The surface this antibody covers is a patch of strands and adjoining loops, where hydrophobic side chains lie among acidic ones, together with the target's C-terminal tail. The target is a DUF4926 domain-containing protein from Bacillota, possibly just one domain of it.

Target sequence: MKFKEFDTVKILANFTDDGVYEGEIGTILLAYTEPSEAYEIEVNNEDGTQKAQIVALPDQLELLRSSASIQSDVPDI

Starting antibody Fv: VH: EVQLQQSGAELVRPGASVKLSCTASGFTFTKYFMHWVKQRPEQGLEWIGRIFILRGLTRYAPKFQDKATITADTSSNTAYLQLSSLTSEDTAVYYCTREKRGHRGLLAYWGQGTTLTVSS VL: DIQMTQTTSSLSASLGDRVTISCRASQDIGGLLNWYQQKPDGTVKLLIYYTNKLQSGVPSRFSGSGSGTDYSLTISNLEQEDIATYFCQQYKKYPLTFGGGTKVEIK

Here is the predicted structure of the unmutated complex.
């Protein structure tokens, strides 16, 4: 996986239907492995309210800041 | 083991509201989307919406946007579905369900369902 | 919204039969399709995801196939415990949507 949960990322593509454009900043909420690598991204307005939730591919994102939290908690099934 | 324990059956009058609960165990509650699904005998299964528990972020099917409110309480590992302005169309079984890790929209674990009857 | 259609609402088959349940999407869903089993007591479990991948613990007599808009679930050797209703569900886009279900009974 190219990114981790709660990484801060720069959006590198337009998600016009969601009102999210290249250059905006988001936070990774979840990483998907199936059917292929993808990421659930939260994009917020300046006031901290949610603007959008988008699903982005690895090549549509650039890492800005790695999360301080670590890879895994107690194992889930 | 992943378990989703839902609250008991409800009998309510039209126009009232109800809050159904789903208590989770066997996994880190905050790391997942929890979903709610409605089932009526003639209508099959309908997806109501989801919540990302850590951030309280919700998404609803358009049909349920003004009917349902999904919340969660991380201190009790419980997700809630509140239904407002009840009508006979809300009579159904309601399921909570959790996504499979790493799979968007894959509803792998299901609660036992809660029967709601809206009766005059 | 993507509509999911299971035109057969119920079917009867004998123990040991090969049973095939069909599901059609109103638009191409790229294989992003799951199958669920609901037992008569209301218990729901995931059987198959991404068209043809078996969920852990699901017997190998269950299989899935399809592409584009047309998908199917096959039970190769029907057993008593397979009496249930089977739902397809797409996860290409929100809202998530289900087929109307196909009830399988043993004759």
């Amino acid at each position: 996986m190219k990114f981790k949960e709660f990484d801060t990322v720069k959006i590198l593509a337009n998600f016009t239907d969601d009102g999210v454009y290249e250059g905006e900043i988001g936070t990774i909420l979840l990483a998907y492995t199936e059917p292929s690598e993808a990421y659930e991204i939260e994009v917020n307005n300046e006031d901290g309210t949610q603007k959008a939730q988008i699903v982005a591919l690895p090549d549509q994102l650039e890492l800005l800041r790695s999360s301080a939290s670590i890879q895994s908690d107690v194992p889930d099934i | 083991e992943v378990q989703l324990q839902q609250s008991g059956a409800e009998l309510v009058r039209p126009g009232a509201s109800v809050k159904l609960s789903c208590t989770a165990s066997g996994f880190t509650f905050t790391k997942y989307f929890m979903h709610w699904v409605k089932q009526r005998p003639e209508q099959g299964l309908e997806w109501i919406g989801r919540i990302f528990i850590l951030r309280g972020l919700t998404r609803y099917a358009p049909k349920f946007q003004d009917k349902a409110t999904i919340t969660a309480d991380t201190s009790s590992n419980t997700a809630y579905l509140q239904l407002s302005s009840l009508t006979s169309e809300d009579t159904a079984v309601y399921y909570c369900t959790r996504e499979k890790r790493g799979h968007r929209g894959l509803l792998a674990y299901w609660g036992q369902g809660t029967t709601l009857t809206v009766s005059s | 919204d993507i509509q999911m259609t299971q035109t057969t609402s119920s079917l009867s088959a004998s123990l040991g039969d090969r049973v095939t349940i069909s599901c059609r999407a109103s638009q191409d869903i790229g294989g992003l399709l799951n199958w669920y089993q609901q037992k008569p007591d209301g218990t729901v479990k995931l059987l198959i995801y991404y068209t043809n991948k078996l969920q852990s613990g699901v017997p190998s007599r269950f299989s899935g196939s399809g592409s584009g808009t047309d998908y199917s679930l096959t039970i190769s050797n029907l057993e008593q415990e397979d009496i249930a209703t089977y739902f397809c569900q797409q996860y290409k886009k929100y809202p998530l949507t289900f087929g109307g279900g196909t009830k399988v009974e043993i004759k």

Numbering runs sequentially along each chain and follows no antibody scheme. Every structure and binding verdict here is predicted, and none is measured. Each round edits the best design so far, the incumbent.

Round 1: what does heavy-chain K31R/L57A/R104P do?

Prediction: computed binding goes down sharply. In the incumbent, heavy-chain L57 in CDR-H2 rests against target L29, E42 and Q50, heavy-chain R104 in CDR-H3 lies on target Y32 and V55, and heavy-chain K31 only grazes the target. The variant cannot be placed reliably. Alanine may leave a gap and proline may distort the loop, but their effects cannot be separated.

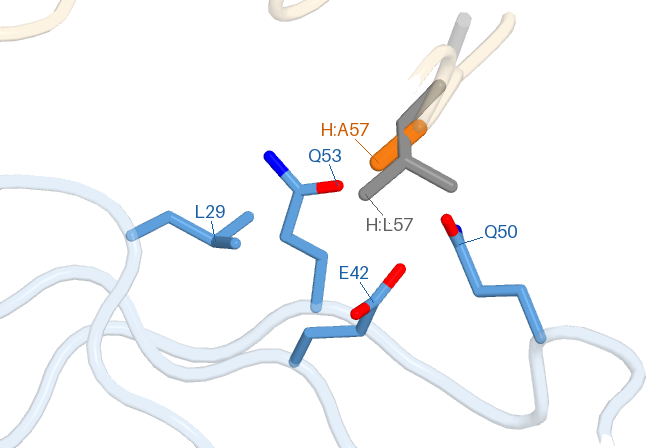
Heavy-chain L57A, with the old side chain gray, the new one orange, and target L29, E42, Q50 and Q53 blue. Dashes in these pictures mark polar contacts in a single prediction; a bond that most other predictions lack is treated as absent in the text.

Round 2: how does heavy-chain Y32H/R104E fare?

Prediction: it comes out behind. Heavy-chain Y32 in CDR-H1 hydrogen-bonds to target D76, which a shorter histidine might not reach. Glutamate at heavy-chain 104 brings negative charge toward an acidic surface. With no dependable model of this complex, both explanations are inferences.

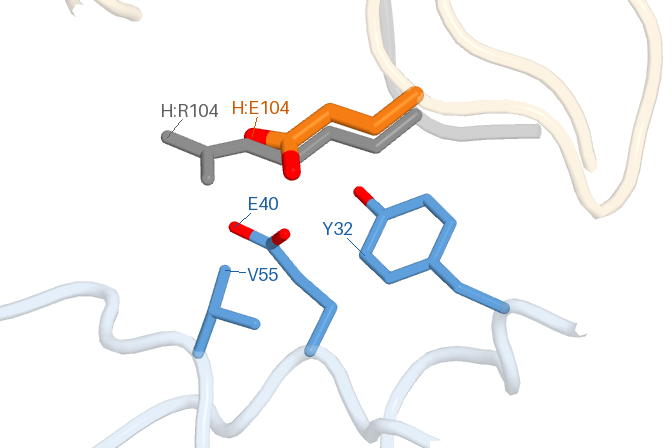
Heavy-chain R104E beside target Y32, E40 and V55.

Round 3: what about heavy-chain L57V/R104P?

Prediction: it underperforms badly in silico. No trustworthy binding geometry emerges. Valine stays hydrophobic but has less reach than leucine, and the proline recurs from round 1, so either edit could be responsible.

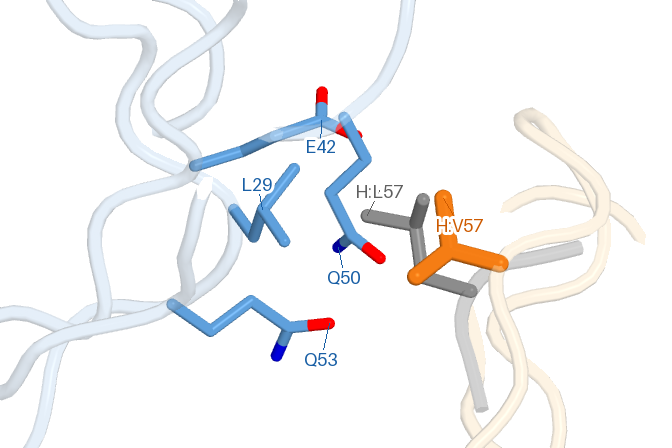
Heavy-chain L57V with target L29, E42, Q50 and Q53.

Round 4: what follows from heavy-chain R59Q/G102M with light-chain L32V?

Prediction: computed binding is about level, and the incumbent stays. Heavy-chain M102 keeps glycine's backbone hydrogen bonds to target T33 and E34 and reaches target M1. Light-chain V32 meets target P35 as leucine does, while heavy-chain Q59 gives up only a faint contact. Heavy-chain R104 gains a backbone bond with target E34 and a salt bridge with E40, but heavy-chain R50 loses its bond to target Q53. Gains and losses may cancel.

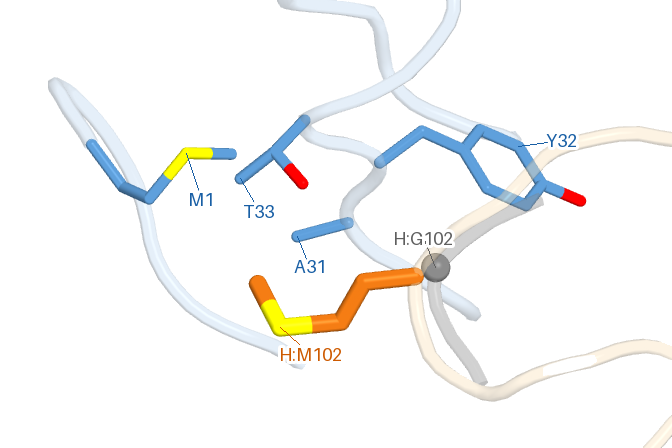
Heavy-chain G102M near target M1, A31, Y32 and T33.

Round 5: where does heavy-chain F52S/L57F/R101K lead?

Prediction: to much weaker predicted binding. Heavy-chain F52 in CDR-H2 covers target L29 and L30, a hydrophobic pair that a small polar serine would probably leave exposed. Heavy-chain R101 only brushes the target, while phenylalanine at 57 adds bulk at an occupied site. The variant's placement is too uncertain to assign blame.

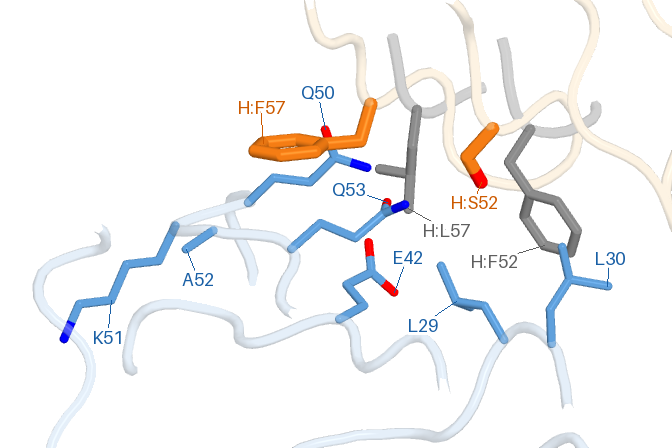
Heavy-chain L57F and F52S facing target L29, L30, E42 and Q50 through Q53.

Round 6: what happens with heavy-chain F52N and light-chain Y50S?

Prediction: the design comes out far behind. Aromatic rings give way to small polar groups, over target L29 and L30 for the heavy chain and target P35 for the light chain. Lost hydrophobic packing is a plausible cause, though no reliable complex is available to show it.

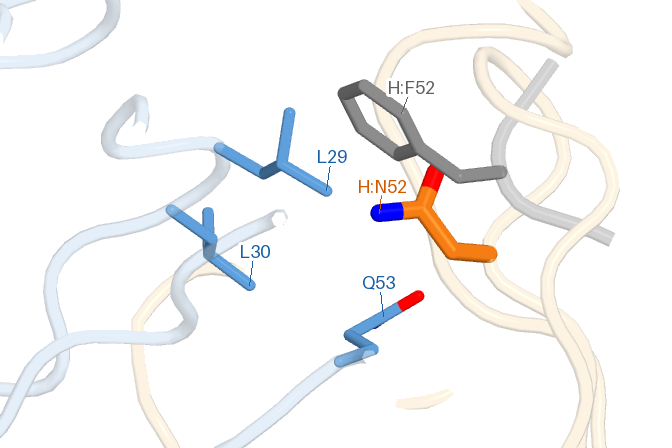
Heavy-chain F52N with target L29, L30 and Q53.

Round 7: what does heavy-chain G102T do alone?

Prediction: computed binding goes up greatly, and this becomes the incumbent. The CDR-H3 threonine keeps the backbone pairing with target T33 and E34, and its backbone makes a further hydrogen bond to T33. Heavy-chain R101 settles on target L30, and the backbones of heavy-chain T58 and R104 bond to target Q50 and E34 respectively. Replacing flexible glycine with a small branched residue may steady the loop. Methionine, alongside other edits, brings no such gain, so the particular side chain probably matters.

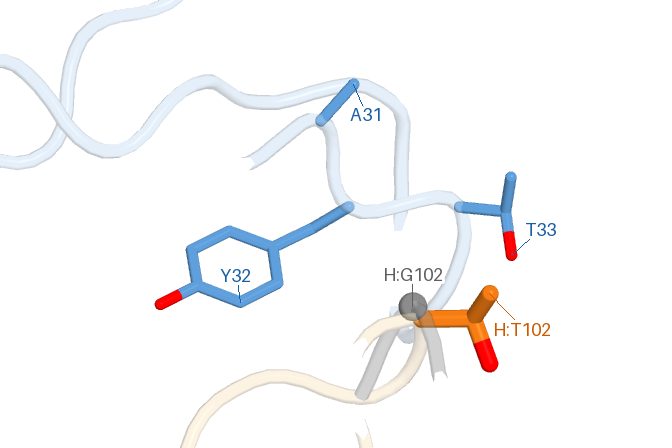
Heavy-chain G102T against target A31, Y32 and T33.

Round 8: how does heavy-chain E99Q/Y109W compare?

Prediction: it outperforms the incumbent in silico, and both CDR-H3 edits carry forward. Heavy-chain E99 hardly meets target Y32, whereas glutamine hydrogen-bonds to it and removes a negative charge facing an acidic target. Heavy-chain W109 gives up tyrosine's bond to the backbone of target I77 but still lies against that residue, with a broader ring. Either edit may supply the gain.

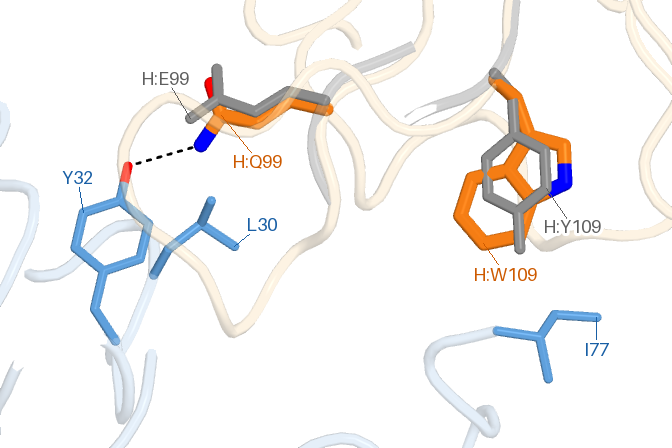
Heavy-chain Y109W and E99Q with target L30, Y32 and I77.

Round 9: what is the effect of heavy-chain L57H?

Prediction: computed binding goes down. Histidine hydrogen-bonds to target Q50 and Q53, and light-chain Y94 gains a bond to target E40. However, leucine's contact with target L29 disappears, as does the backbone bond from heavy-chain T58 to target Q53. Hydrophobic fit seems to be worth more here than added hydrogen bonds, which must compete with water.

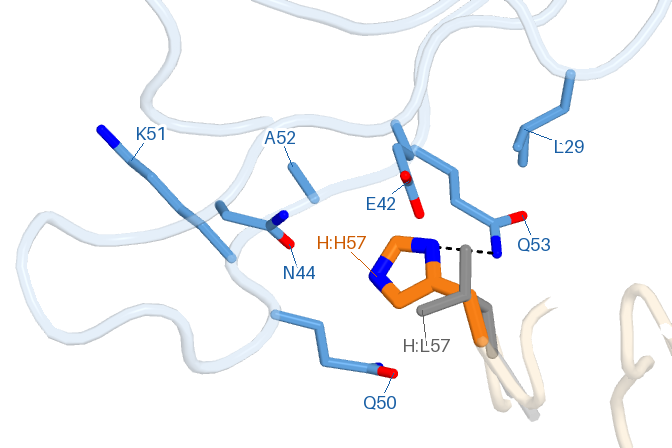
Heavy-chain L57H among target L29, E42, N44 and Q50 through Q53.

Round 10: what comes of heavy-chain K31R/R104I/A108L?

Prediction: it comes out ahead and becomes the incumbent. Heavy-chain R31 in CDR-H1 trades lysine's contact with target V74 for a salt bridge to E5 and packing against F6, while heavy-chain F29 takes over V74. Heavy-chain I104 keeps the contact with target Y32 and the backbone bond with E34, and meets P35 instead of V55, suitable company for a nonpolar side chain. Heavy-chain L108 has no lasting target contact. Some contacts with target D76 and I77 are lost, and the net gain belongs to the edits as a set.

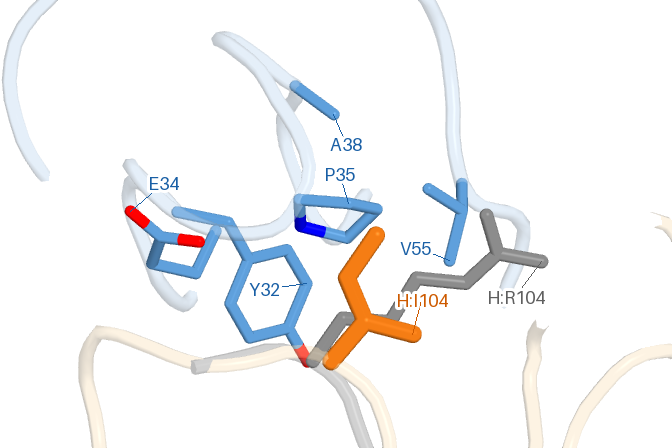
Heavy-chain R104I with target Y32, E34, P35, A38 and V55.

Round 11: what does heavy-chain L57A/T102D/W109Y bring?

Prediction: far weaker predicted binding. Heavy-chain A57 scarcely reaches leucine's partners. Heavy-chain D102 preserves the backbone pairing but puts its negative charge close to target D76, and heavy-chain Y109 touches target I77 without tryptophan's contact to D76. Lost packing and charge repulsion may both contribute, despite new contacts elsewhere along the tail.

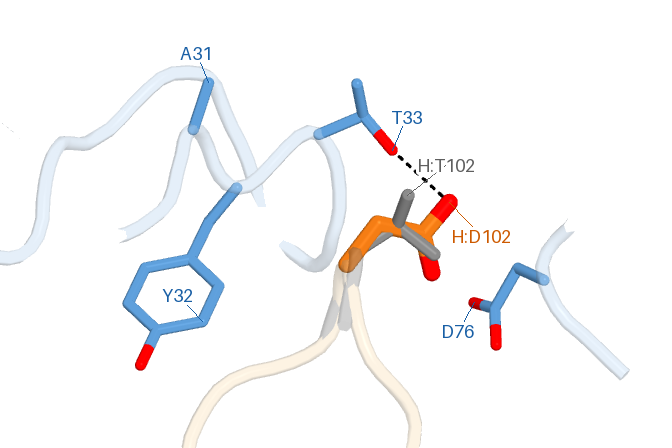
Heavy-chain T102D near target A31, Y32, T33 and D76.

Round 12: and heavy-chain F33Y/R101N/T102V?

Prediction: it underperforms by a wide margin in silico. In the incumbent, heavy-chain R101 forms a salt bridge with target E5 and lies along L30 and D76, roles that a short neutral asparagine is unlikely to fill. Heavy-chain F33, on target L30 and E40, acquires a hydroxyl, while position 102 loses one. The variant has no credible docked arrangement, so the cause stays open.

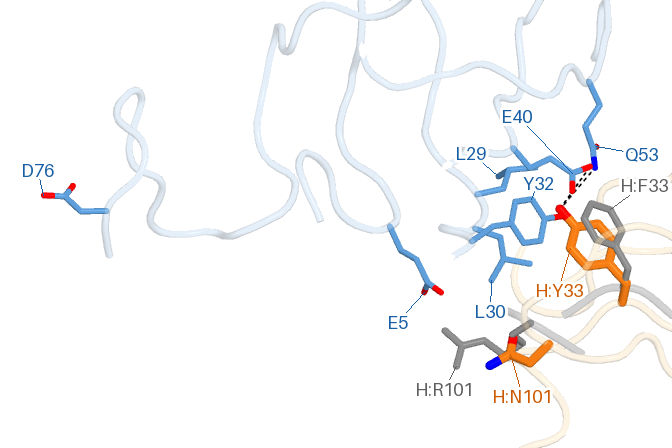
Heavy-chain R101N and F33Y with target E5, L29, L30, Y32, E40, Q53 and D76.

Round 13: how does heavy-chain F33S/L57P with light-chain Y50R fare?

Prediction: computed binding drops steeply. Heavy-chain S33 lets go of target L30 and E40, and heavy-chain Q99 loses its bond to target Y32. Heavy-chain P57 still meets target L29, though proline may strain the loop. Light-chain R50 gains a salt bridge with target E34 and a bond to the backbone of P35, evidently too little to offset the rest.

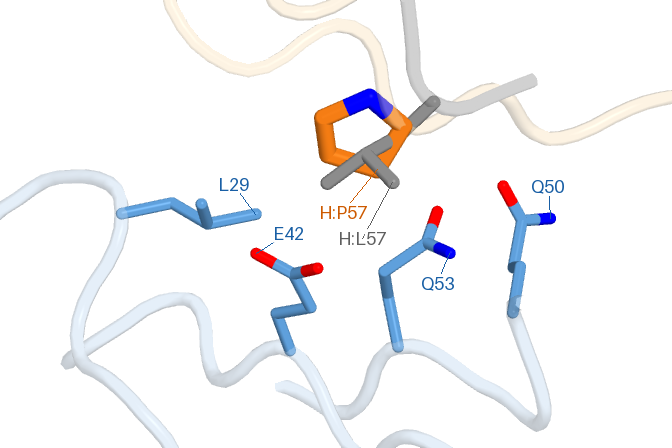
Heavy-chain L57P beside target L29, E42, Q50 and Q53.

Round 14: what does heavy-chain I104P do alone?

Prediction: it comes out behind. Proline retains the contact with target Y32 but loses P35 and the backbone bond with E34, consistent with its having no amide hydrogen to donate. Heavy-chain T102 also loses its extra bond to target T33. This suggests that proline contributes to the losses in rounds 1 and 3.

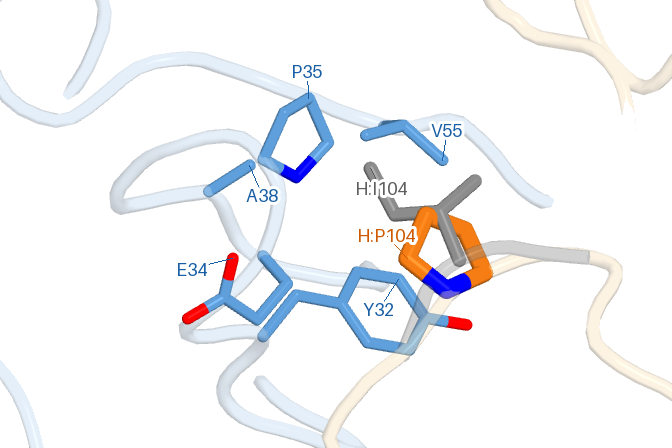
Heavy-chain I104P with target Y32, E34, P35, A38 and V55.

Round 15: what results from heavy-chain R98L with light-chain Y50L?

Prediction: computed binding goes far down. Leucine cannot replace the salt bridge from heavy-chain R98 to target D76, and it may fit target P35 less well than the flat ring of light-chain Y50. The modelled complex is too uncertain to distinguish these possibilities.

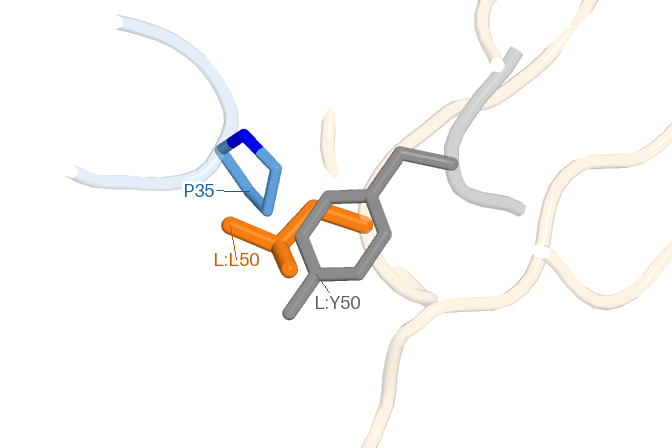
Light-chain Y50L next to target P35.

The best design overall is the one from round 10. It carries heavy-chain K31R/E99Q/G102T/R104I/A108L/Y109W and an unchanged light chain. Its predicted binding is far stronger than the starting design's, and its interface is modelled with confidence.

Final sequence: VH: EVQLQQSGAELVRPGASVKLSCTASGFTFTRYFMHWVKQRPEQGLEWIGRIFILRGLTRYAPKFQDKATITADTSSNTAYLQLSSLTSEDTAVYYCTRQKRTHIGLLLWWGQGTTLTVSS VL: DIQMTQTTSSLSASLGDRVTISCRASQDIGGLLNWYQQKPDGTVKLLIYYTNKLQSGVPSRFSGSGSGTDYSLTISNLEQEDIATYFCQQYKKYPLTFGGGTKVEIK

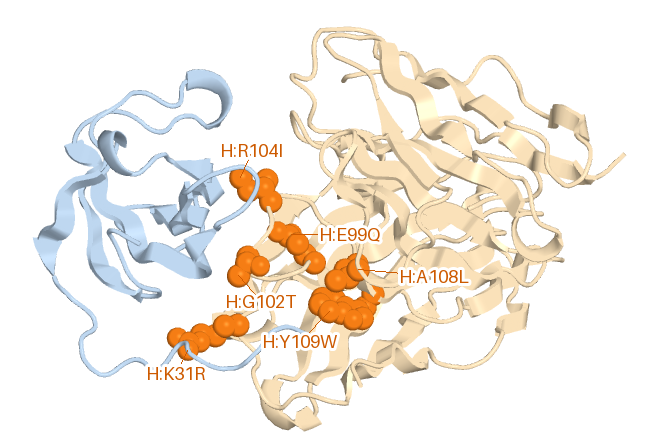
The whole final complex, with the target pale blue, the binder pale orange, and side chains that differ from the start as orange spheres.

What, then, does this target want? The predictions favor a CDR-H3 whose backbone pairs with target T33 and E34, with threonine at heavy-chain 102 the only gain traced to a single edit. Nearby, the favored combination has heavy-chain Q99 bonding to target Y32 and heavy-chain I104 against Y32 and P35.

They also favor hydrophobic cover: heavy-chain F33, F52 and L57 over target L29 and L30, light-chain Y50 on target P35, and heavy-chain W109 on target I77. Around these, arginines meet the acids, with heavy-chain R31 and R101 at target E5, heavy-chain R50 at E40, R55 at E42 and R98 at D76. Most of these preferences rest on combined edits or modelled contacts alone.

The predictions argue most directly against proline at heavy-chain 104 and histidine at heavy-chain 57. More tentatively, they disfavor shrinking the aromatic residues, removing salt-bridging arginines and adding acidic side chains to CDR-H3.